Client: Which surface of the target does the binder cover? The target is an ImmA/IrrE family metallo-endopeptidase from Candidatus Saccharibacteria.

Target sequence: MTKEDFKRIEQKASKVLSDNYIIEPFVNVFDIANGEGISIEYRKMPQGNTDVSGFFDSTTRTIYVNVDNSIARRTYTVAHELGHYFLEHKPDEYGLYRRNNSYDEIKEQKEKEADCFAANLLMPENMIRKELREYPFLKSSIQLLADRFGVSPSAMAYRLMNLRIIKR

Starting binder, a 72-residue minibinder: NEPAYYFKYDDDDKATRVTSDGETVAVPKLEDGESVTVTLAGRNLEFYKEGDQNFVLIFDEDGELWQLLLLP

In silico complex, binder last:
Amino acid sequence: MTKEDFKRIEQKASKVLSDNYIIEPFVNVFDIANGEGISIEYRKMPQGNTDVSGFFDSTTRTIYVNVDNSIARRTYTVAHELGHYFLEHKPDEYGLYRRNNSYDEIKEQKEKEADCFAANLLMPENMIRKELREYPFLKSSIQLLADRFGVSPSAMAYRLMNLRIIKR
Amino acid sequence: NEPAYYFKYDDDDKATRVTSDGETVAVPKLEDGESVTVTLAGRNLEFYKEGDQNFVLIFDEDGELWQLLLLP
């Protein structure tokens, strides 16, 4: 992804937050989906597809989420699929890769864009920096910081590293 | 003057020990979803296992998170 791609996607996530009047964590992506007329369905994935986290079906306007995933993983999955929706990705550009990860490496530009969108939607840089200023104790606990944003410790740690708040 | 952390690995590429500033501790063995904090050379290291991801968060002497280390 280019610098222009990162900025475009960041700006798109920021507009979604602004349009939904979201200025504080956590970002309720389920409410965002509902506001777009998108349903969220929790399904046990068929045998042979147990490693699929979810997908968006534009025909039914439904995000299907693997019920066996943790709440934080489900949250990230919804944000990722909303990325495909808000970035206007076509269904044949991304859905099939999510179904067969033993077959392909998922390295397509559209999947990277959706991940970038999810990170910016769930963990906006300005919200993270504001929370750390307002609540200095969050600097001492990745678990508390991640819980405040409704994400996993690993997702938050990667985000902090990418924002250069902590080092690699 | 950043501290260095040196990991020892077994034949399966699993980290077994970590050394910093002449002190050595065992790397905790974790199941999915677990985390454990150990102290090494006056700093807290929080070890995490999330699925296939293994990582360590390092806290400075003031107890603030300052570094992420990824493990195989």
């Amino acid at each position: 992804m280019t610098k222009e791609d990162f900025k475009r996607i960041e700006q798109k996530a920021s507009k979604v937050l602004s349009d939904n009047y979201i200025i504080e964590p956590f970002v309720n992506v389920f409410d965002i989906a509902n506001g777009e007329g998108i349903s969220i369905e929790y399904r046990k994935m068929p045998q042979g597809n147990t490693d699929v986290s979810g997908f968006f079906d534009s025909t039914t306007r439904t995000i299907y989420v693997n019920v066996d995933n943790s709440i934080a993983r489900r949250t990230y999955t919804v944000a990722h699929e909303l990325g495909h929706y808000f970035l206007e990705h076509k269904p044949d550009e991304y859905g099939l890769y999510r179904r067969n990860n033993s077959y392909d490496e998922i390295k397509e530009q559209k999947e990277k864009e959706a991940d970038c969108f999810a990170a910016n939607l769930l963990m906006p840089e300005n919200m993270i920096r504001k929370e750390l200023r307002e609540y200095p104790f969050l600097k001492s606990s990745i678990q508390l910081l991640a819980d405040r944003f409704g994400v996993s410790p690993s997702a938050m740690a990667y985000r902090l590293m990418n924002l250069r708040i902590i080092k690699r | 003057n950043e501290p260095a952390y040196y990991f020892k690995y077994d034949d399966d590429d699993k980290a077994t020990r970590v050394t910093s500033d002449g002190e050595t501790v065992a790397v905790p063995k974790l199941e999915d979803g677990e985390s454990v904090t150990v102290t090494l050379a006056g700093r807290n290291l929080e070890f995490y296992k999330e699925g296939d991801q293994n990582f360590v968060l390092i806290f400075d002497e003031d107890g603030e998170l300052w570094q992420l280390l990824l493990l195989p």

Consultant: It covers helices and loops near the target's C-terminus, between Lys139 and Arg168. There, nonpolar Ile142, Pro153 and Ala157 lie among serines and positive side chains. The structures and outcomes all come from prediction, and no binding is measured. Each mutant is compared with the template, the best design so far.

Client: Might E50I/L65I/Q67R be expected to bind more poorly?

Consultant: Yes, poorer binding is expected. The binder's Glu50 hydrogen-bonds to the side chain and backbone of target Ser154, which isoleucine cannot do. Ile65 and Arg67 retain the old contacts, while the binder's grip on target Lys167 and Pro153 loosens elsewhere. The lost hydrogen bonds are a plausible cause, though no swap is isolated.

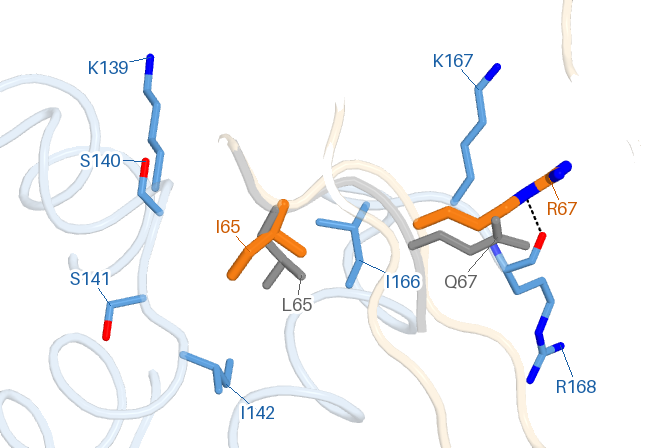
L65I/Q67R near target Lys139, Ile142 and Arg168, with old side chains gray, new ones orange and target residues blue. Here and below, any dashes link polar atoms that lie close in one sampled model; the text goes by what most predictions agree on, which may be fewer bonds.

Client: Sort E50Y/E64V/Q67I: stronger binder, weaker binder, or no change?

Consultant: Much weaker, by prediction, with no reliable docked arrangement. The binder gives up its carboxylates beside target Ser154 and Lys139, and the glutamine that bonds to the backbone of Arg168. These polar sites may be poorly served by greasier replacements.

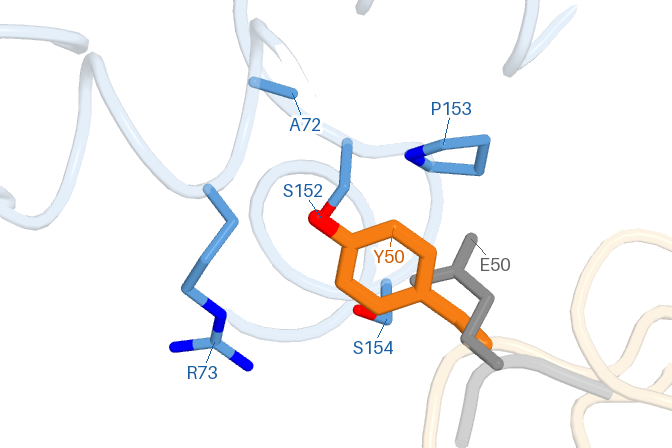
E50Y, overlaid on the template's pose, near target Ser152, Pro153 and Ser154.

Client: Rate F55Y: helps, hurts, or neutral?

Consultant: It is predicted to hurt badly, leaving the binder's placement uncertain. Binder Phe55 rests against target Pro153 and Ser154. Tyrosine adds only a hydroxyl, so I infer that the spot lacks either room or a partner for that polar tip.

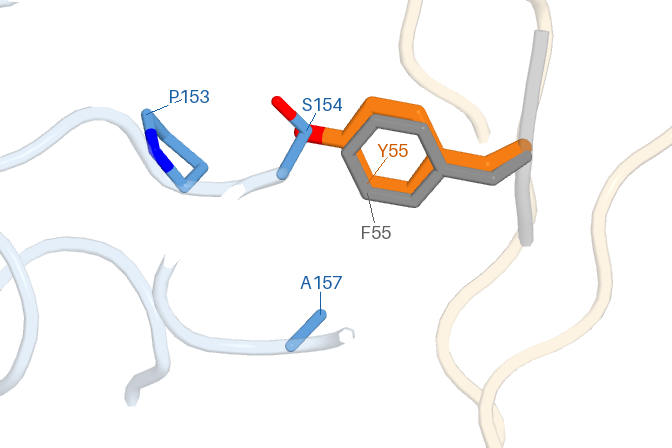
F55Y, overlaid on the template's pose, near target Pro153, Ser154 and Ala157.

Client: Should N54S/L68I/L70Y bind more poorly?

Consultant: Yes, far more poorly in the model, which finds no convincing complex. Binder Asn54 has no consistent contact, but Leu68 lies against target Ala157 and Met161, and Leu70 against Tyr158. Earlier branching at 68 or a large ring at 70 could spoil that fit.

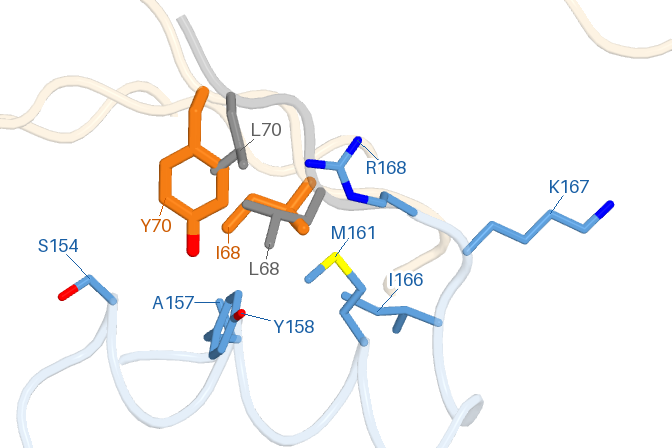
L68I/L70Y near target Ala157, Tyr158 and Met161.

Client: Where does E2R/S35R/E64F fall: stronger, weaker or unchanged?

Consultant: Much weaker is the prediction, and the docking is unresolved. Binder Glu2 forms a salt bridge with target Lys167, Ser35 bonds to Gln143, and Glu64 lies along Lys139. Trading away two acids and adding two arginines probably suits this positive surface poorly.

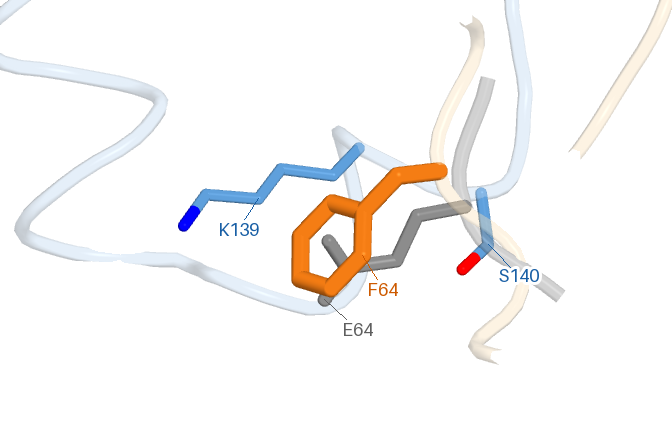
E64F, overlaid on the template's pose, near target Lys139 and Ser140.

Client: Does E2A/F55D/F59H help, hurt or do neither?

Consultant: It should hurt greatly, as no trustworthy binding mode emerges. The salt bridge to target Lys167 is removed, a charge replaces the ring against Pro153, and the ring against Ser140 becomes more polar. Any of these could contribute.

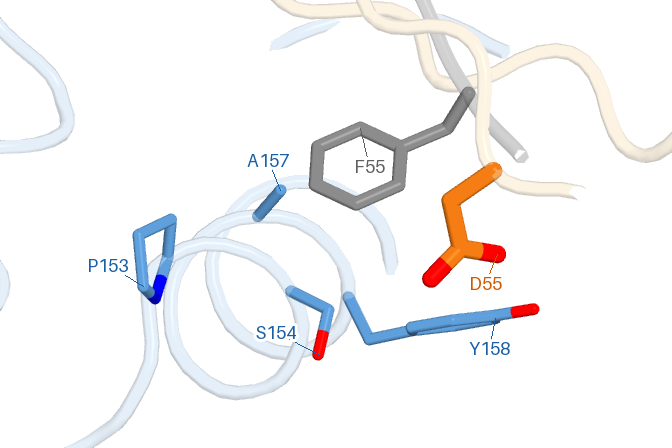
F55D, overlaid on the template's pose, near target Pro153, Ser154 and Ala157.

Client: Would you expect poorer binding from E2H/Q53G/F55K?

Consultant: Yes, much poorer, with no dependable modelled complex. Binder position 2 loses its negative charge, and glycine cannot make Gln53's hydrogen bond to target Ser154. Lysine also brings a charge beside target Pro153, which may be costly to bury.

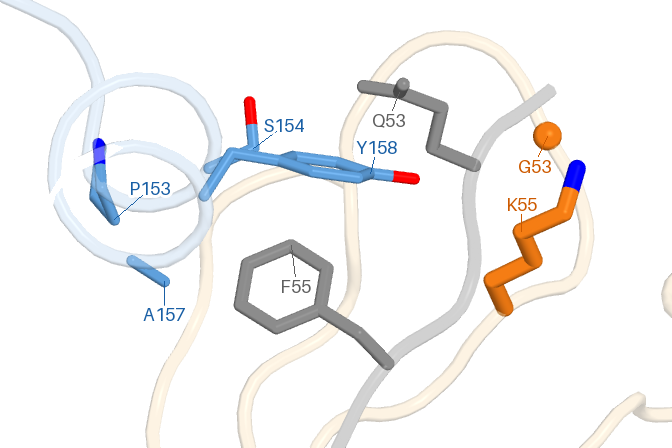
Q53G/F55K, overlaid on the template's pose, near target Pro153, Ser154 and Tyr158.

Client: Which bin for F55M/L57F/Q67R: stronger, weaker or no change?

Consultant: A stronger predicted binder, and it becomes the template. Binder Phe57 keeps the leucine's contact with target Ile142 and also reaches Ala157. Met55 stays on Ser154 but trades Pro153 for Tyr158, while Arg67 does what the glutamine did. Binder Tyr48 and Glu50 lose some packing. A larger ring beside a flexible neighbor may fill the nonpolar patch better, but the credit belongs to the set.

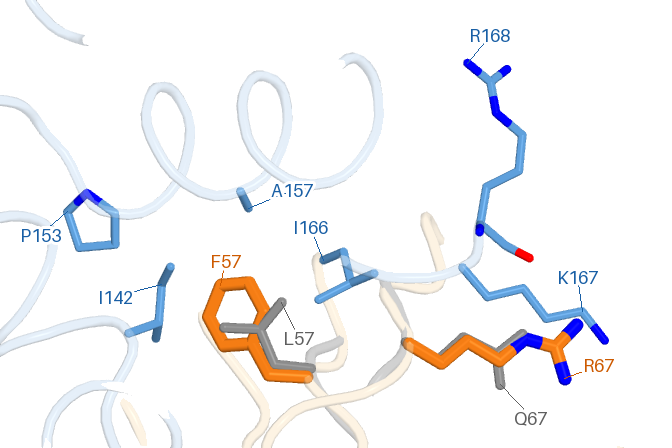
L57F/Q67R near target Ile142, Ala157, Lys167 and Arg168.

Client: How do you rate E2W/F57L/L68Y?

Consultant: It hurts severely in the prediction, and the binder finds no settled position. It loses the acid paired with target Lys167 and returns position 57 to leucine, which did not reach Ala157. Tyrosine at 68 may also be too bulky against target Ala157 and Met161.

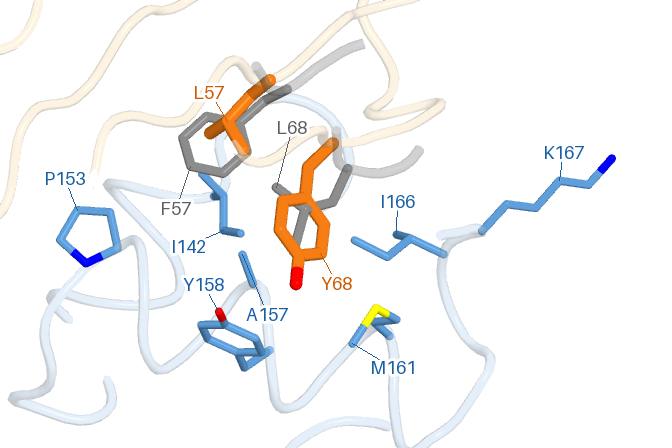
F57L/L68Y near target Ile142, Ala157 and Met161.

Client: Might E64W/L65W/L68Y bind more poorly?

Consultant: Yes, far poorer binding is expected, with no credible docking. Binder Leu65 nestles against target Ile142 and Ile166, its backbone bonded to Lys139, which Glu64 also touches. Two tryptophans here, plus tyrosine near target Met161, may crowd the interface.

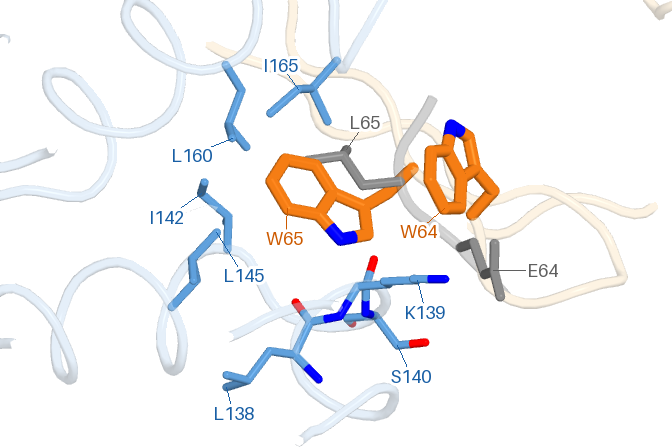
E64W/L65W, overlaid on the template's pose, near target Lys139, Ser140 and Ile142.

Client: Sort E46S/F57M/L70V for me.

Consultant: A much weaker binder in the model, and its orientation is unclear. The template's Glu46 hydrogen-bonds to target Gln143, and serine is probably too short for that. The binder also loses the ring against target Ile142 and Ala157 and shortens the side chain against Tyr158, perhaps leaving gaps.

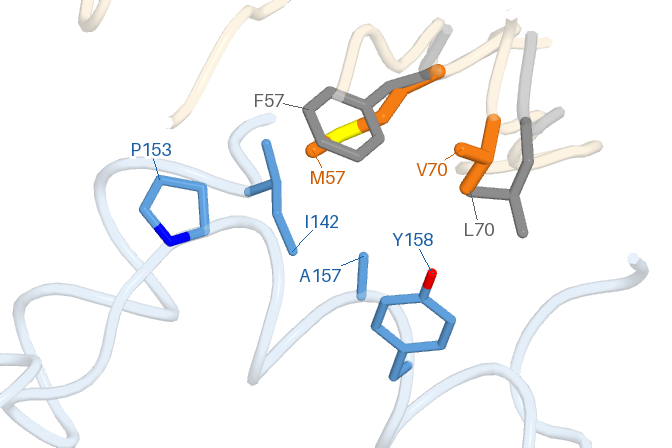
F57M/L70V, overlaid on the template's pose, near target Ile142, Ala157 and Tyr158.

Client: And L68M: helps, hurts, or neutral?

Consultant: It is predicted to help, and is carried into the template. Binder Met68 keeps target Ala157 and exchanges Met161 for Tyr158, while Phe57 gains Pro153. Position 68's backbone bond to Lys167 drops out, as do the contacts of binder Gln53 and Met55 with Tyr158. An unbranched, flexible chain may let the nonpolar surfaces settle together better.

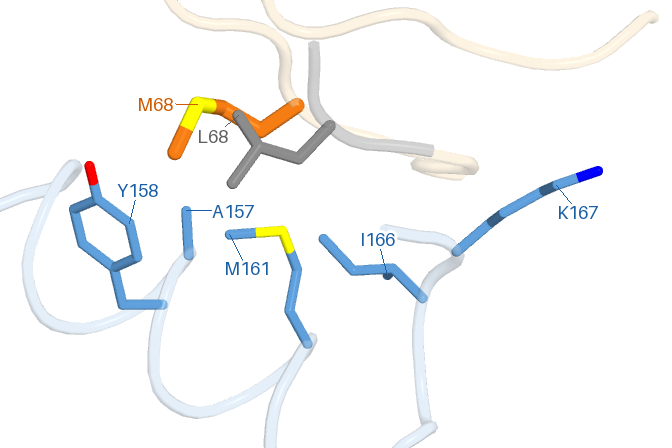
L68M near target Ala157, Tyr158 and Met161.

Client: Is poorer binding likely with E50Y/G63A/L65K?

Consultant: Yes, the prediction is far poorer and gives no firm placement. The binder loses the carboxylate that now bonds to target Ser152 and Ser154, and puts a charge against Ile142 and Ile166. Alanine might also strain the loop where binder Gly63 makes a backbone bond to target Ser140.

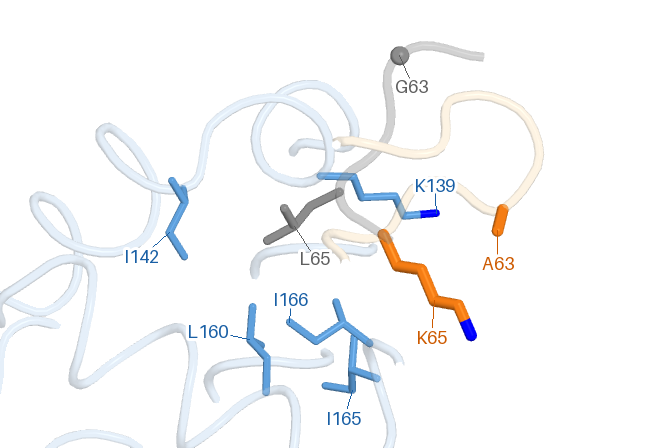
G63A/L65K, overlaid on the template's pose, near target Lys139, Ile142 and Ile166.

Client: Is E46D stronger, weaker or unchanged?

Consultant: Much weaker, as modelled. Binder Glu46 bonds to target Gln143, whereas aspartate holds no lasting contact. The charge is the same and the chain is one carbon shorter, so reach appears to matter.

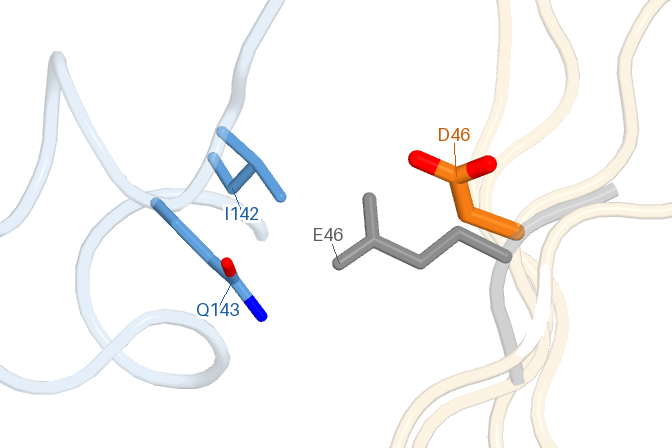
E46D near target Ile142 and Gln143.

Client: What is your rating for E46D/Y48I/E50R?

Consultant: It should hurt heavily, and the model cannot place the binder with assurance. Besides the shortened acid, it removes the binder's ring against target Pro153 and reverses the charge facing Ser152 and Ser154. E46D is already damaging alone, so the other swaps cannot be judged separately.

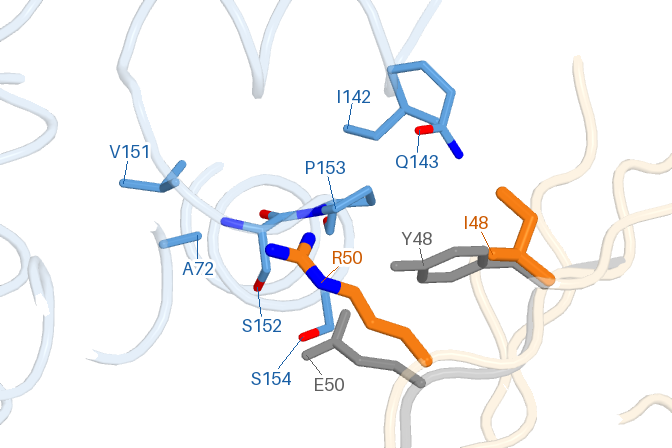
Y48I/E50R, overlaid on the template's pose, near target Ser152, Pro153 and Ser154.

Client: Might E2P be expected to bind more poorly?

Consultant: Yes, much poorer binding is expected. The binder's salt bridge to target Lys167 disappears, and proline makes no stable contact, although Met68 picks up target Met161. This single swap suggests that the charge pair matters, though proline may also alter the backbone.

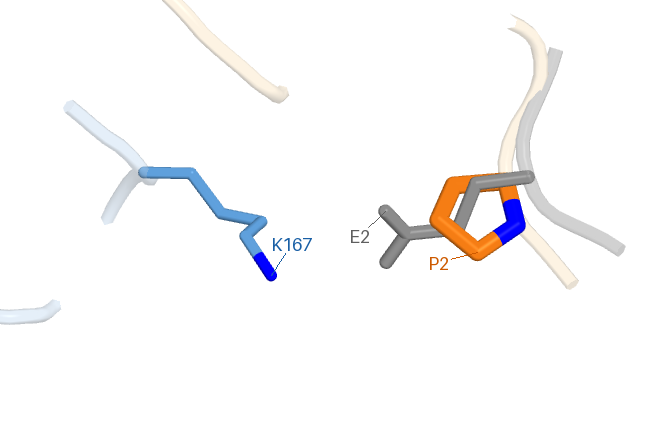
E2P near target Lys167.

Client: Which bin takes E64A?

Consultant: Weaker, by a large predicted margin. Binder Glu64 lies against target Lys139, while alanine only grazes Lys139 and Ser140. Binder Phe57 also loses target Pro153, and Met68 gains Met161. The glutamate probably supplies both contact area and a favorable charge, even without a modelled salt bridge.

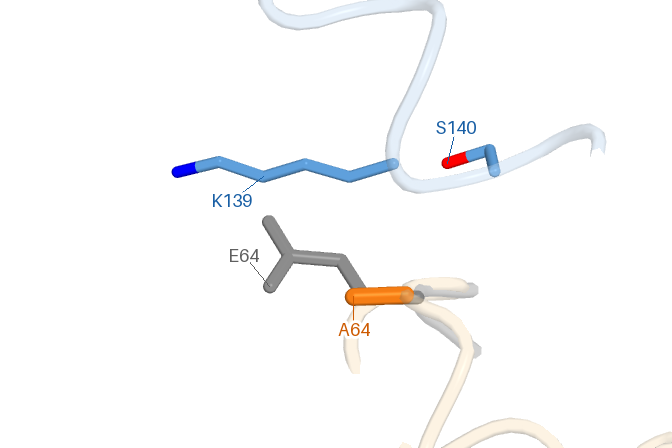
E64A near target Lys139 and Ser140.

Client: Does L65V help or hurt, or is it neutral?

Consultant: It hurts greatly in the prediction. Valine keeps neither the packing against target Ile142 and Ile166 nor the backbone bond to Lys139. Binder Glu46 loses target Gln143 too, while Met68 gains Met161. Isoleucine held the local contacts in an earlier mutant, so valine's shortness seems a likelier cause than its branching.

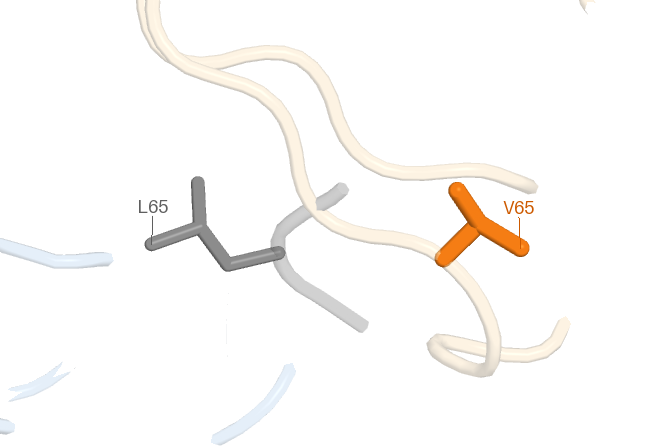
L65V, with the previous binder overlaid on the new pose and no target residue near enough to draw.

Client: Would N54T/F59Y/R67F bind more poorly?

Consultant: Yes, far more poorly by prediction. Binder Tyr59 keeps target Ser140 and adds Ser141 and a hydrogen bond to the backbone of Ile142, while Thr54 stays clear of the target. Phe67 lies against Lys167 and Arg168 but loses the bond to Arg168's backbone, and binder Glu50 lets go of Ser152. Those losses may count, but the contacts do not readily explain so large a drop.

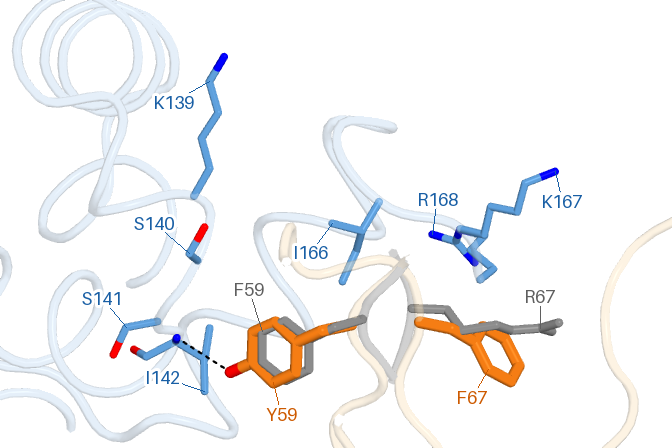
F59Y/R67F near target Ser140, Ile142, Lys167 and Arg168.

Client: Which design comes out best overall?

Consultant: The one carrying F55M/L57F/Q67R/L68M. It is predicted to bind far better than the start, with a confidently modelled interface.

Final sequence: NEPAYYFKYDDDDKATRVTSDGETVAVPKLEDGESVTVTLAGRNLEFYKEGDQNMVFIFDEDGELWRMLLLP

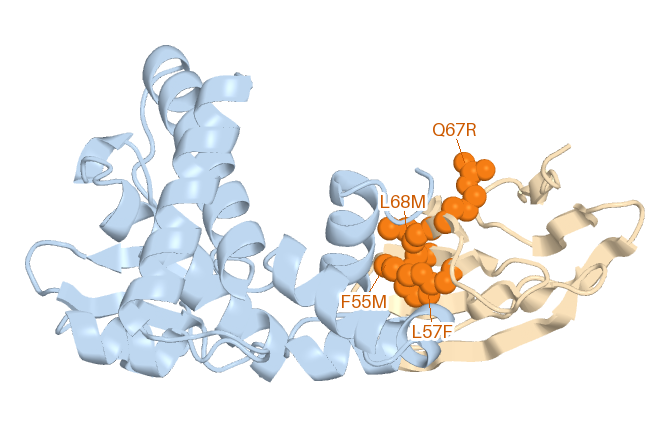
The final complex, with the target pale blue, the binder pale orange and the side chains that differ from the start as orange spheres.

Client: So what does this target want from a binder?

Consultant: The predictions favor a well-fitted nonpolar center. Binder Met68 suits target Ala157 and Tyr158, and Leu65 suits Ile142 and Ile166. Phe57 spans target Ile142, Pro153 and Ala157 with Met55 beside it, though those two are supported only as a set with Arg67. Binder Tyr48, Phe59 and Leu70 complete the packing, and backbone bonds from Gly63, Leu65 and Trp66 secure the edge.

Around that center, they favor glutamates on the binder: Glu2 for target Lys167, Glu46 for Gln143 and Glu64 for Lys139, each backed by a single swap. Glu50, facing Ser152 and Ser154, has less direct support. At 67, glutamine and arginine both bond to the backbone of target Arg168.

They argue against removing those acids, shortening the side chains at 46 or 65, and putting tyrosine at 55. From combined swaps only, they also caution against charges at 55 or 65 and bulky rings at 65 or 68.